# Shaping a minibinder for a Bursaphelenchus galectin

The target is a galectin from Bursaphelenchus, or possibly one domain of it.

Target sequence: MGHNFEYTNPQLPFSLPTAGGLDVNAVIDIRGRLDNRTSEDFVINLSDGDDIALHVKVRFERNRQNIAFNSFEKGKWKKEVTKDVKLHNNDPAHLVVRVTEKGYFILFNGSHLGDFEHRLPAKHIQQFDLMGGIRVESLKLENFPHVEGMRHY

Starting binder sequence: HQEEIERHFDAIEAEARRQGNEEGLATARYYRGRVRRAGENLQEAWRLVWGLMYRFMEPNPALFALAHRLYRYVARLNYRQQLREAAQ

Predicted complex (target, then binder):
């Protein structure tokens, strides 16, 4: 049985263990505003130890604006999927990632960016990370594994 | 935990040396110093390691992989600290 978590204005970086992995219909829902004060991209990772099953990077520099998906497997970045999106500092950012049978369904600001097929098993994901150039107003996690010591809703 | 952080930086510097990557070695040493200065401020150490990993090491998979291991170690330290604070 999955659990739901909600965090208001969480401090970054944010990390959550996902022992037992992520099931189909696990959802990550991030709302905030792009923030260039640290000069960092906005990034989430779903990791299994040394491997990164899903890396999502939101780039919003004046000369480089896109959203990229990739995996890091056995010490190597694999084939990047990149979507050109016009993005500026202080823009609202609403990123939704849902685990599906075939991969990850990814929405950004209401637009379906695409599906990223599973390259590594979602059931092996052990950690969720969120960091970088975003001021997060709301982080909602749905159908996630239980996490000891974290606030549940 | 400082000794283990130092061992992670040793590995990063050793790999940069094996590559002949003088810029990578200098960057690793700079961030090593910054993390030492952060001391027991695990949140600041974590933020610094994230910067090393994604601002500088990402284009170099071998260095990125080692920085990622350091990142996960510091992340675990932060999580354990959060659990201790919640229990009090």
């Amino acid at each position: 049985m999955g659990h739901n978590f909600e965090y208001t204005n969480p401090q970054l970086p944010f990390s959550l263990p996902t022992a037992g992995g992520l099931d189909v219909n696990a959802v990550i829902d991030i709302r905030g505003r792009l923030d260039n004060r640290t000069s960092e991209d906005f990034v989430i990772n779903l990791s299994d130890g040394d491997d990164i099953a899903l890396h999502v990077k939101v780039r919003f520099e004046r000369n480089r604006q896109n959203i990229a998906f990739n995996s890091f497997e056995k010490g190597k970045w694999k084939k990047e999927v990149t979507k050109d999106v016009k993005l500026h500092n202080n823009d609202p950012a609403h990123l939704v990632v849902r685990v599906t049978e075939k991969g990850y369904f990814i929405l950004f600001n209401g637009s379906h960016l695409g599906d990223f097929e599973h390259r590594l098993p979602a059931k092996h994901i052990q950690q969720f990370d969120l960091m970088g150039g975003i001021r997060v107003e709301s982080l909602k996690l749905e159908n996630f594994p239980h996490v000891e010591g974290m606030r549940h809703y | 935990h400082q000794e283990e952080i130092e061992r992670h930086f040793d590995a990063i510097e050793a790999e940069a040396r094996r590559q002949g990557n003088e810029e990578g070695l200098a960057t690793a040493r700079y961030y090593r110093g910054r993390v030492r200065r952060a001391g027991e401020n695990l949140q600041e150490a974590w933020r610094l390691v994230w910067g090393l990993m994604y601002r500088f090491m990402e284009p170099n998979p071998a260095l990125f992989a080692l920085a990622h291991r350091l990142y996960r170690y510091v992340a675990r330290l932060n999580y354990r600290q959060q659990l201790r604070e919640a229990a009090q």

All structures here are computed, and so is every verdict on whether a change helps, hurts or preserves binding.

## Round 1: P61->S

Binder P61, in helix 4, grazes target F72, G75 and K76. In the P61->S variant, the predicted interaction is strengthened, and it becomes the parent. Serine adds only a light touch on target W77. Elsewhere, binder W50 gains a hydrogen bond to target E40, and binder Y54 shifts from target N45 and H55 toward E40. Removing the rigid proline may let the interface resettle.

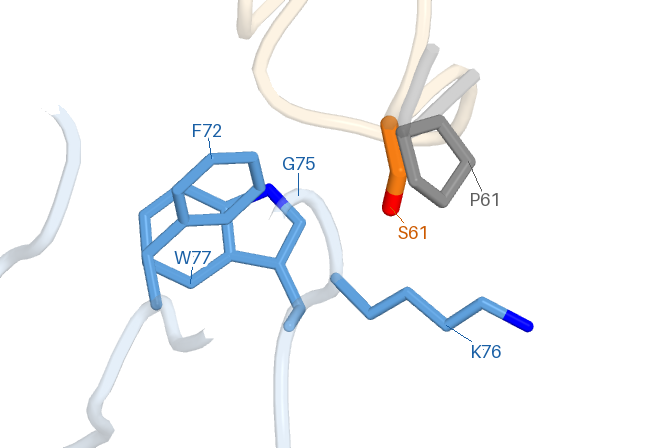
P61->S beside target F72, G75, K76 and W77, with the old side chain gray, the new one orange and target residues blue. Each close-up shows one of several predicted models, with close polar atoms joined by dashes; the text counts only contacts that most of the models share.

## Round 2: W50->F

Binder W50, in helix 3, lies against target P13, E40, V43, M131 and G132 and hydrogen-bonds to E40. Variant W50->F behaves as a severely compromised binder in the prediction, so the parent stays. Phenylalanine packs only against M131. Its smaller ring lacks tryptophan's NH donor, which probably matters on this partly acidic patch.

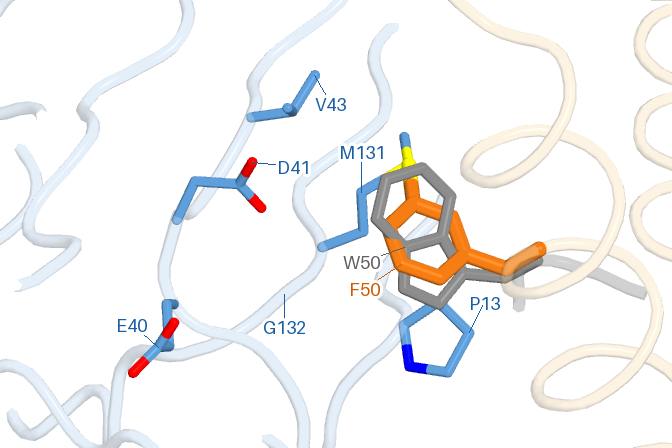
W50->F among target P13, E40, V43, M131 and G132.

## Round 3: L83->H

Binder L83, in helix 4, rests on target G149. Against the target, L83->H is predicted to perform on par with the parent, and it is not kept. Histidine only skims G149, suggesting that this contact contributes little.

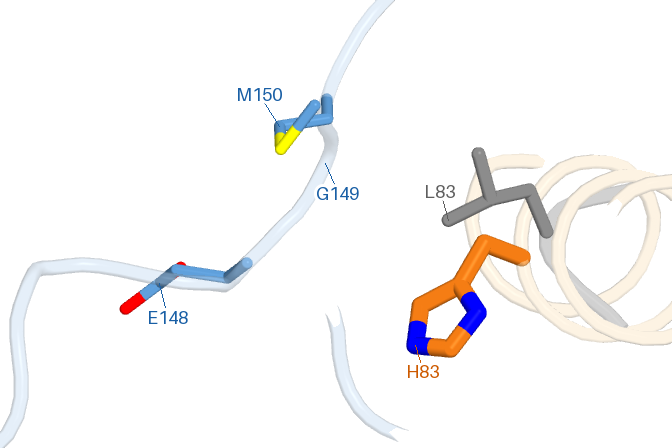
L83->H near target E148, G149 and M150.

## Round 4: R47->K and Y79->F

Binder R47, in helix 3, leans on target P13, while binder Y79, in helix 4, meets P17 and M150. As I read the prediction, the pair is a non-event for binding, and the parent stands. Lysine brushes target L12 and P13, while phenylalanine keeps tyrosine's partners and adds V147. The hydroxyl appears dispensable among these nonpolar residues.

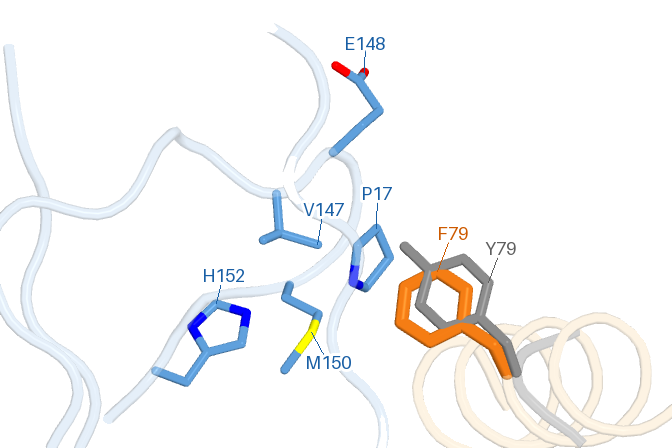
Y79->F beside target P17, V147 and M150.

## Round 5: E58->W and Y71->A

Binder E58, in the loop between helices 3 and 4, forms salt bridges with target K57, R59 and R64. Binder Y71, in helix 4, packs against target P13, D129 and M131 and hydrogen-bonds to D129. If tested, this pair is expected to come out far behind the parent, so it is dropped. Tryptophan merely grazes target W77, and alanine makes no lasting contact. Either loss could be responsible.

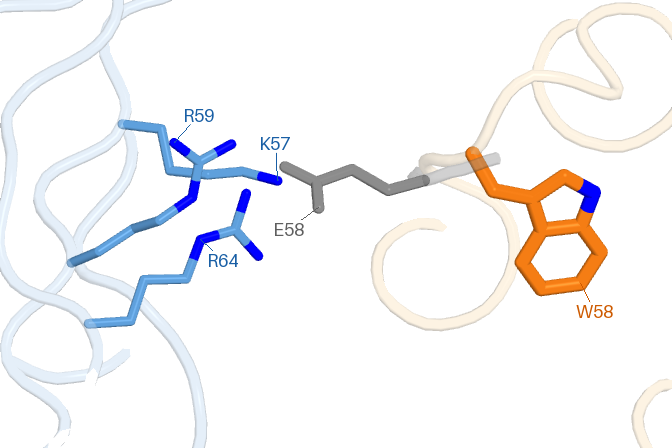
E58->W near target K57, R59 and R64.

## Round 6: A65->G

Binder A65, in helix 4, sits against target F72. The A65->G change seems to do nothing to predicted binding and is not adopted. Glycine hardly reaches F72, so the methyl group is probably a minor contributor.

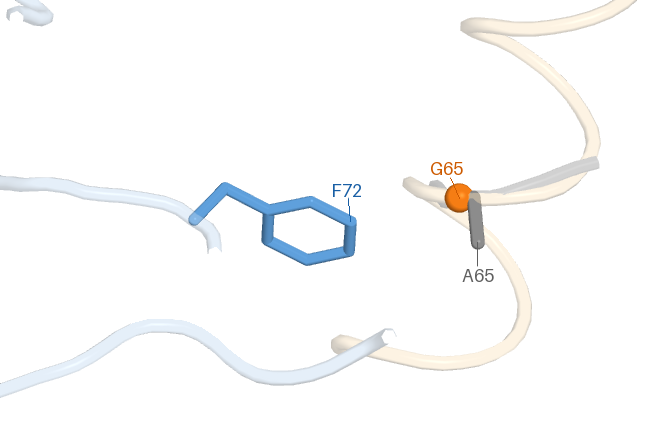
A65->G beside target F72.

## Round 7: Y54->L

Binder Y54, in helix 3, packs against target E40 and D41 and hydrogen-bonds to both the side chain and backbone of D41. In the Y54->L variant, the modelled interaction is greatly weakened, and the parent remains. Leucine only skims target S39, D41 and V43, and binder W50 loses its hold on E40 and V43. A short hydrocarbon side chain seems ill suited to this acidic loop.

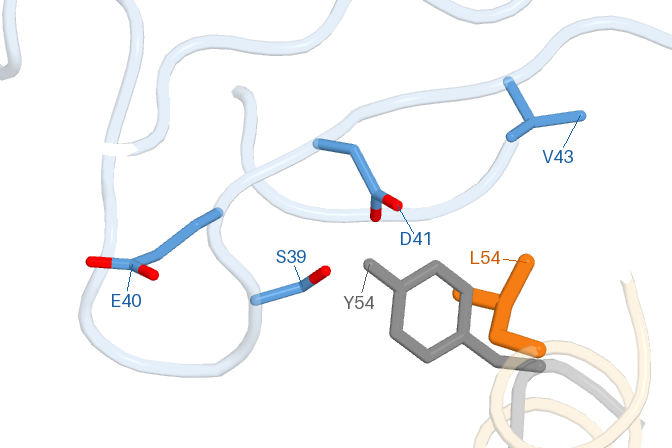
Y54->L beside target S39, E40, D41 and V43.

## Round 8: E58->L and Y79->R

These substitutions replace binder E58, salt-bridged to target K57, R59 and R64, and binder Y79, which touches P17 and M150. The variant behaves as the parent's equal in the prediction and is not retained. Leucine finds no stable partner, while arginine keeps P17 and hydrogen-bonds to the backbone of target E148. Unless arginine compensates, the salt bridges look expendable. That casts suspicion on Y71->A in round 5, although tryptophan's bulk could also have hurt.

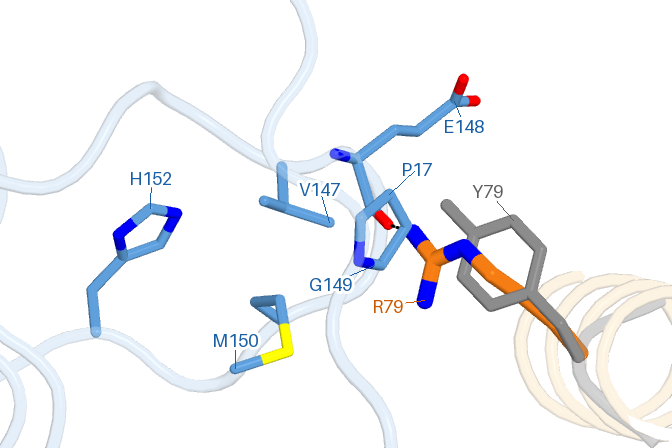
Y79->R near target P17, E148 and M150.

## Round 9: F64->E and A65->D

In helix 4, binder F64 nestles against target I52, F72 and W77, and binder A65 also touches F72. Against the target, this variant is predicted to perform far worse than the parent and is discarded. The model cannot place it reliably, so no new contacts can be read. Burying carboxylates against a hydrophobic patch is probably costly, but the two effects cannot be separated.

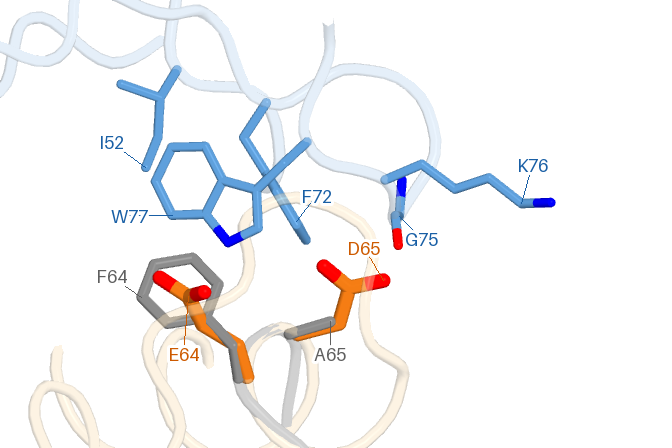
F64->E and A65->D, overlaid on the parent's pose, near target I52, F72 and W77.

## Round 10: R72->K

Binder R72, in helix 4, lies against target G49, hydrogen-bonds to its backbone and forms a salt bridge with D50. The way I see it, R72->K leaves predicted binding unchanged, and the parent stays. Lysine reproduces all these contacts, so either long, positive side chain appears to serve.

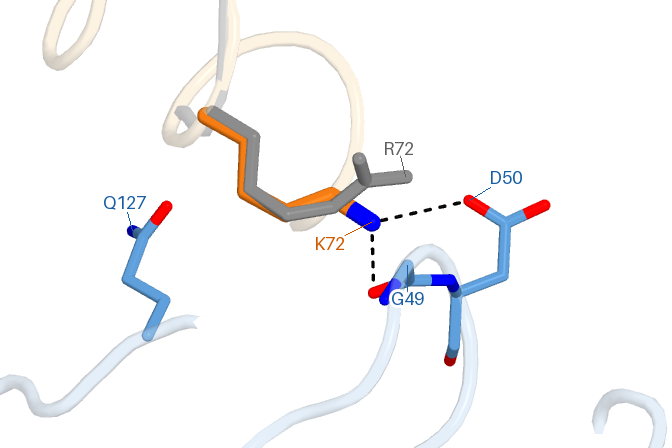
R72->K beside target G49 and D50.

## Round 11: W50->F and S61->Q

Binder W50 covers the patch around target V43 and M131 and hydrogen-bonds to E40, while binder S61 lightly touches target F72, G75, K76 and W77. This pair should, by the prediction, finish well behind the parent, and it is set aside. Glutamine packs against K76 and hydrogen-bonds to the W77 backbone. Phenylalanine keeps most of its packing this time but again lacks the E40 hydrogen bond, and binder Y54 loses its bonds to target D41. Given round 2, W50->F alone could explain the drop.

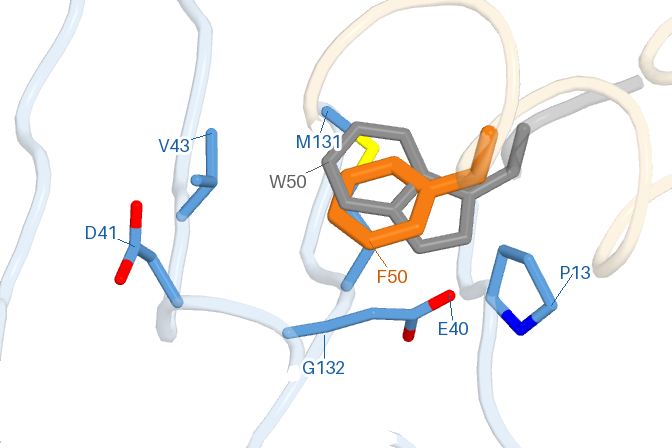
W50->F, in the double variant, among target P13, E40, V43 and M131.

## Round 12: R47->H

Binder R47 packs against target P13. The R47->H change seems to leave computed binding where it was and is not carried forward. Histidine makes only glancing contact with target L12, P13 and T38, so arginine's length and charge appear unnecessary.

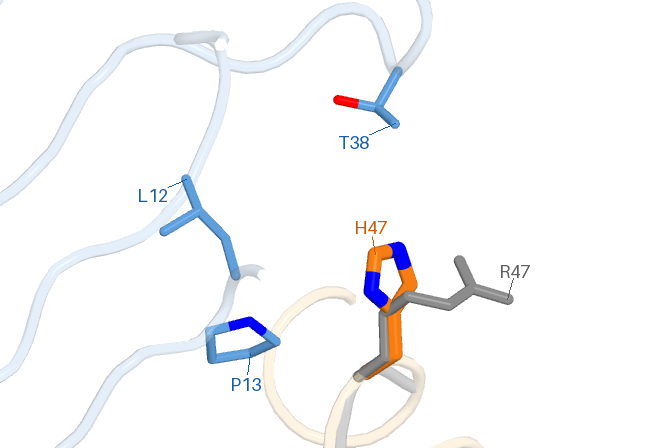
R47->H near target L12, P13 and T38.

## Round 13: A65->F

Binder A65 offers only its methyl group to target F72. In the A65->F variant, the predicted interaction is preserved, and the parent is unchanged. The ring reaches target D50 and G75 as well as F72. There seems to be room here, but extra contact need not bring extra affinity.

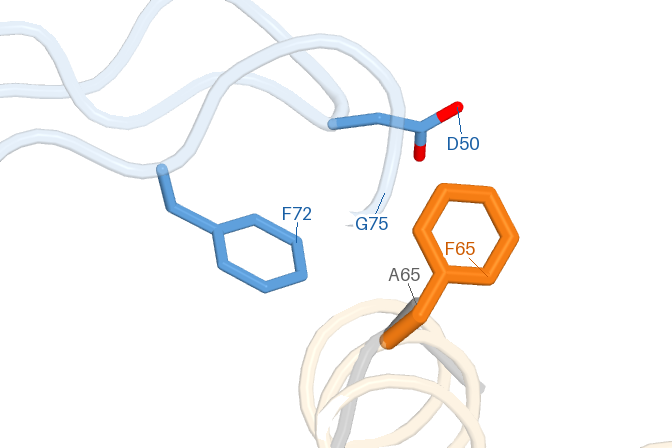
A65->F beside target D50, F72 and G75.

## Round 14: Y79->K

Binder Y79 rests against target P17 and M150. Variant Y79->K is modelled as a binder equivalent to the parent and is not taken up. Lysine keeps only M150, and binder W46 loses contact with target F14. Neither lost contact appears critical.

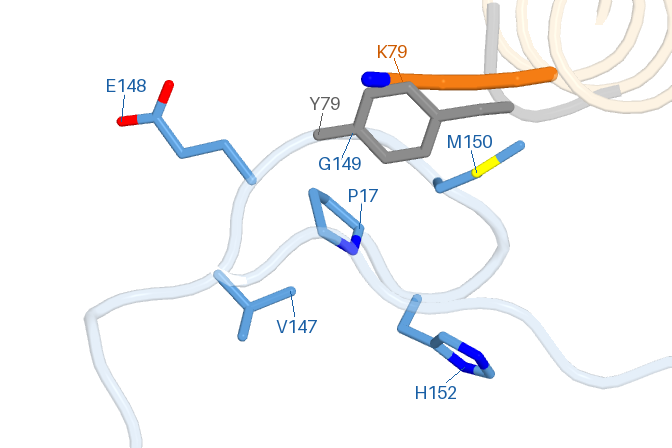
Y79->K near target P17 and M150.

## Round 15: W50->M

Binder W50 spans target P13, E40, V43, M131 and G132. Against the target, W50->M performs far worse than the parent in the model and is rejected. Methionine retains only P13 and M131 and cannot donate a hydrogen bond to E40. Together with the phenylalanine results, this suggests that hydrophobicity alone is insufficient.

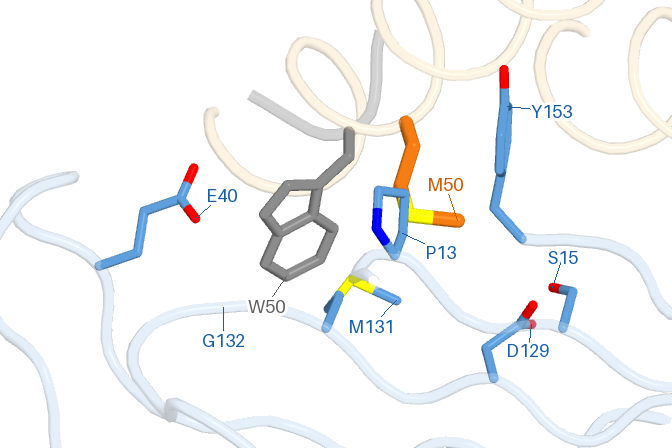
W50->M among target P13, E40, M131 and G132.

## Round 16: Y54->M

Binder Y54 lies along target E40 and D41, hydrogen-bonded to D41. To my eye, Y54->M is a large loss for predicted binding, and the parent holds. Methionine still packs against target E40, D41 and V43 but, like leucine, makes no hydrogen bonds there. Tyrosine's hydroxyl, presented on a rigid ring, is probably what both lack.

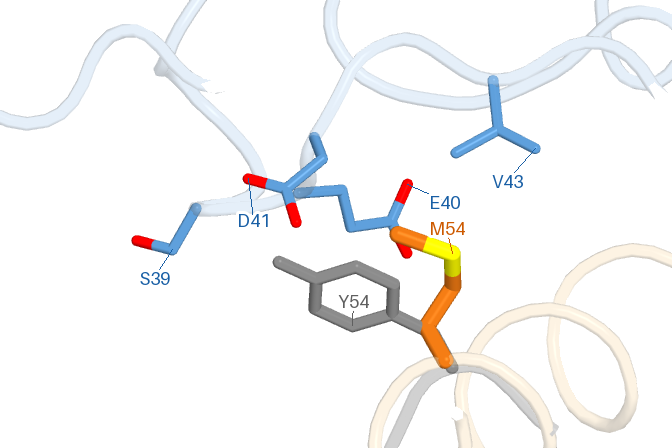
Y54->M beside target E40, D41 and V43.

## Round 17: R47->Q

Binder R47 leans against target P13. If tested, R47->Q is expected to come out level with the parent, which stays in place. Glutamine keeps P13 and adds a hydrogen bond to the backbone of target L12. An exposed bond may gain little because water competes for the same groups.

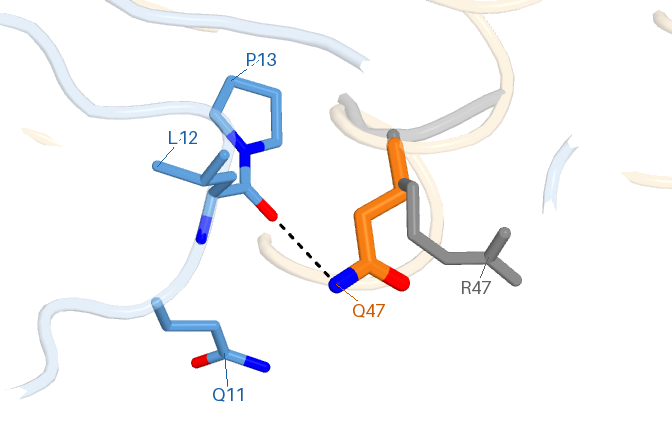
R47->Q near target Q11, L12 and P13.

## Round 18: W46->L and Y79->F

Binder W46, in helix 3, covers target P13, F14 and S15, while binder Y79 touches P17 and M150. The double change seems to help predicted binding, and the variant becomes the parent. Leucine keeps only P13, phenylalanine extends to target L16 and V147, and binder Q43 gains hydrogen bonds to the backbone of target L12 and P13. A smaller residue at 46 may let the helix seat better. Y79->F brought no gain alongside R47->K, but neither substitution is tried alone, so the credit belongs to the pair.

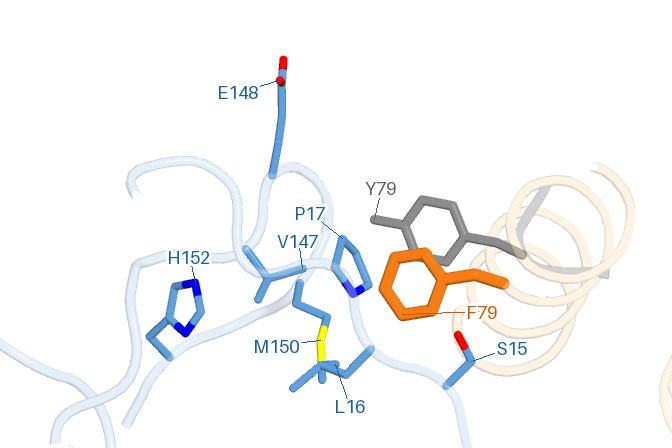
Y79->F beside target L16, P17, V147 and M150.

## What this target wants from a binder

The best design carries P61->S, W46->L and Y79->F. It is predicted to bind far better than the starting design, with a confidently modelled interface.

Final binder sequence: HQEEIERHFDAIEAEARRQGNEEGLATARYYRGRVRRAGENLQEALRLVWGLMYRFMEPNSALFALAHRLYRYVARLNFRQQLREAAQ

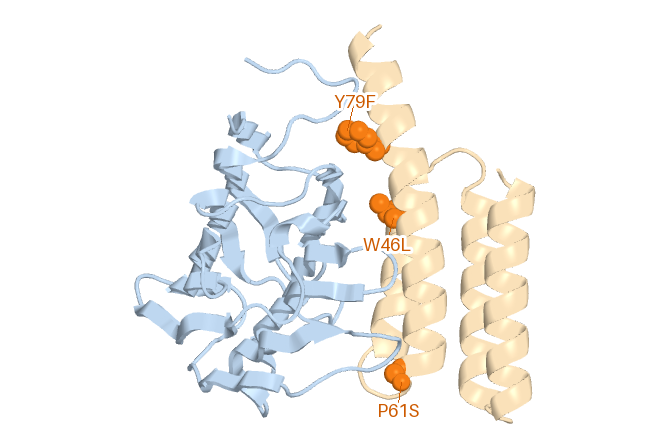
The whole final complex, with the target pale blue, the binder pale orange and the side chains that differ from the start as orange spheres.

The predictions most clearly favor two aromatic hydrogen-bond donors on binder helix 3: tryptophan at 50, covering target P13, V43 and M131 while bonding to E40, and tyrosine at 54, bonding to target D41. Every nonpolar replacement tried at either position brings a large predicted loss.

On helix 4, they favor keeping F64 against target I52, F72 and W77, and Y71 against target D129, though both were changed only in pairs. Binder position 72 accepts arginine or lysine opposite target D50. Avoid placing acids at binder 64 and 65 together, or combining tryptophan at 58 with alanine at 71.

Binder positions 47, 65, 79 and 83 tolerate varied side chains, and added contacts there do not reliably help. The predicted gains come from serine in place of proline at 61, and from leucine at 46 together with phenylalanine at 79.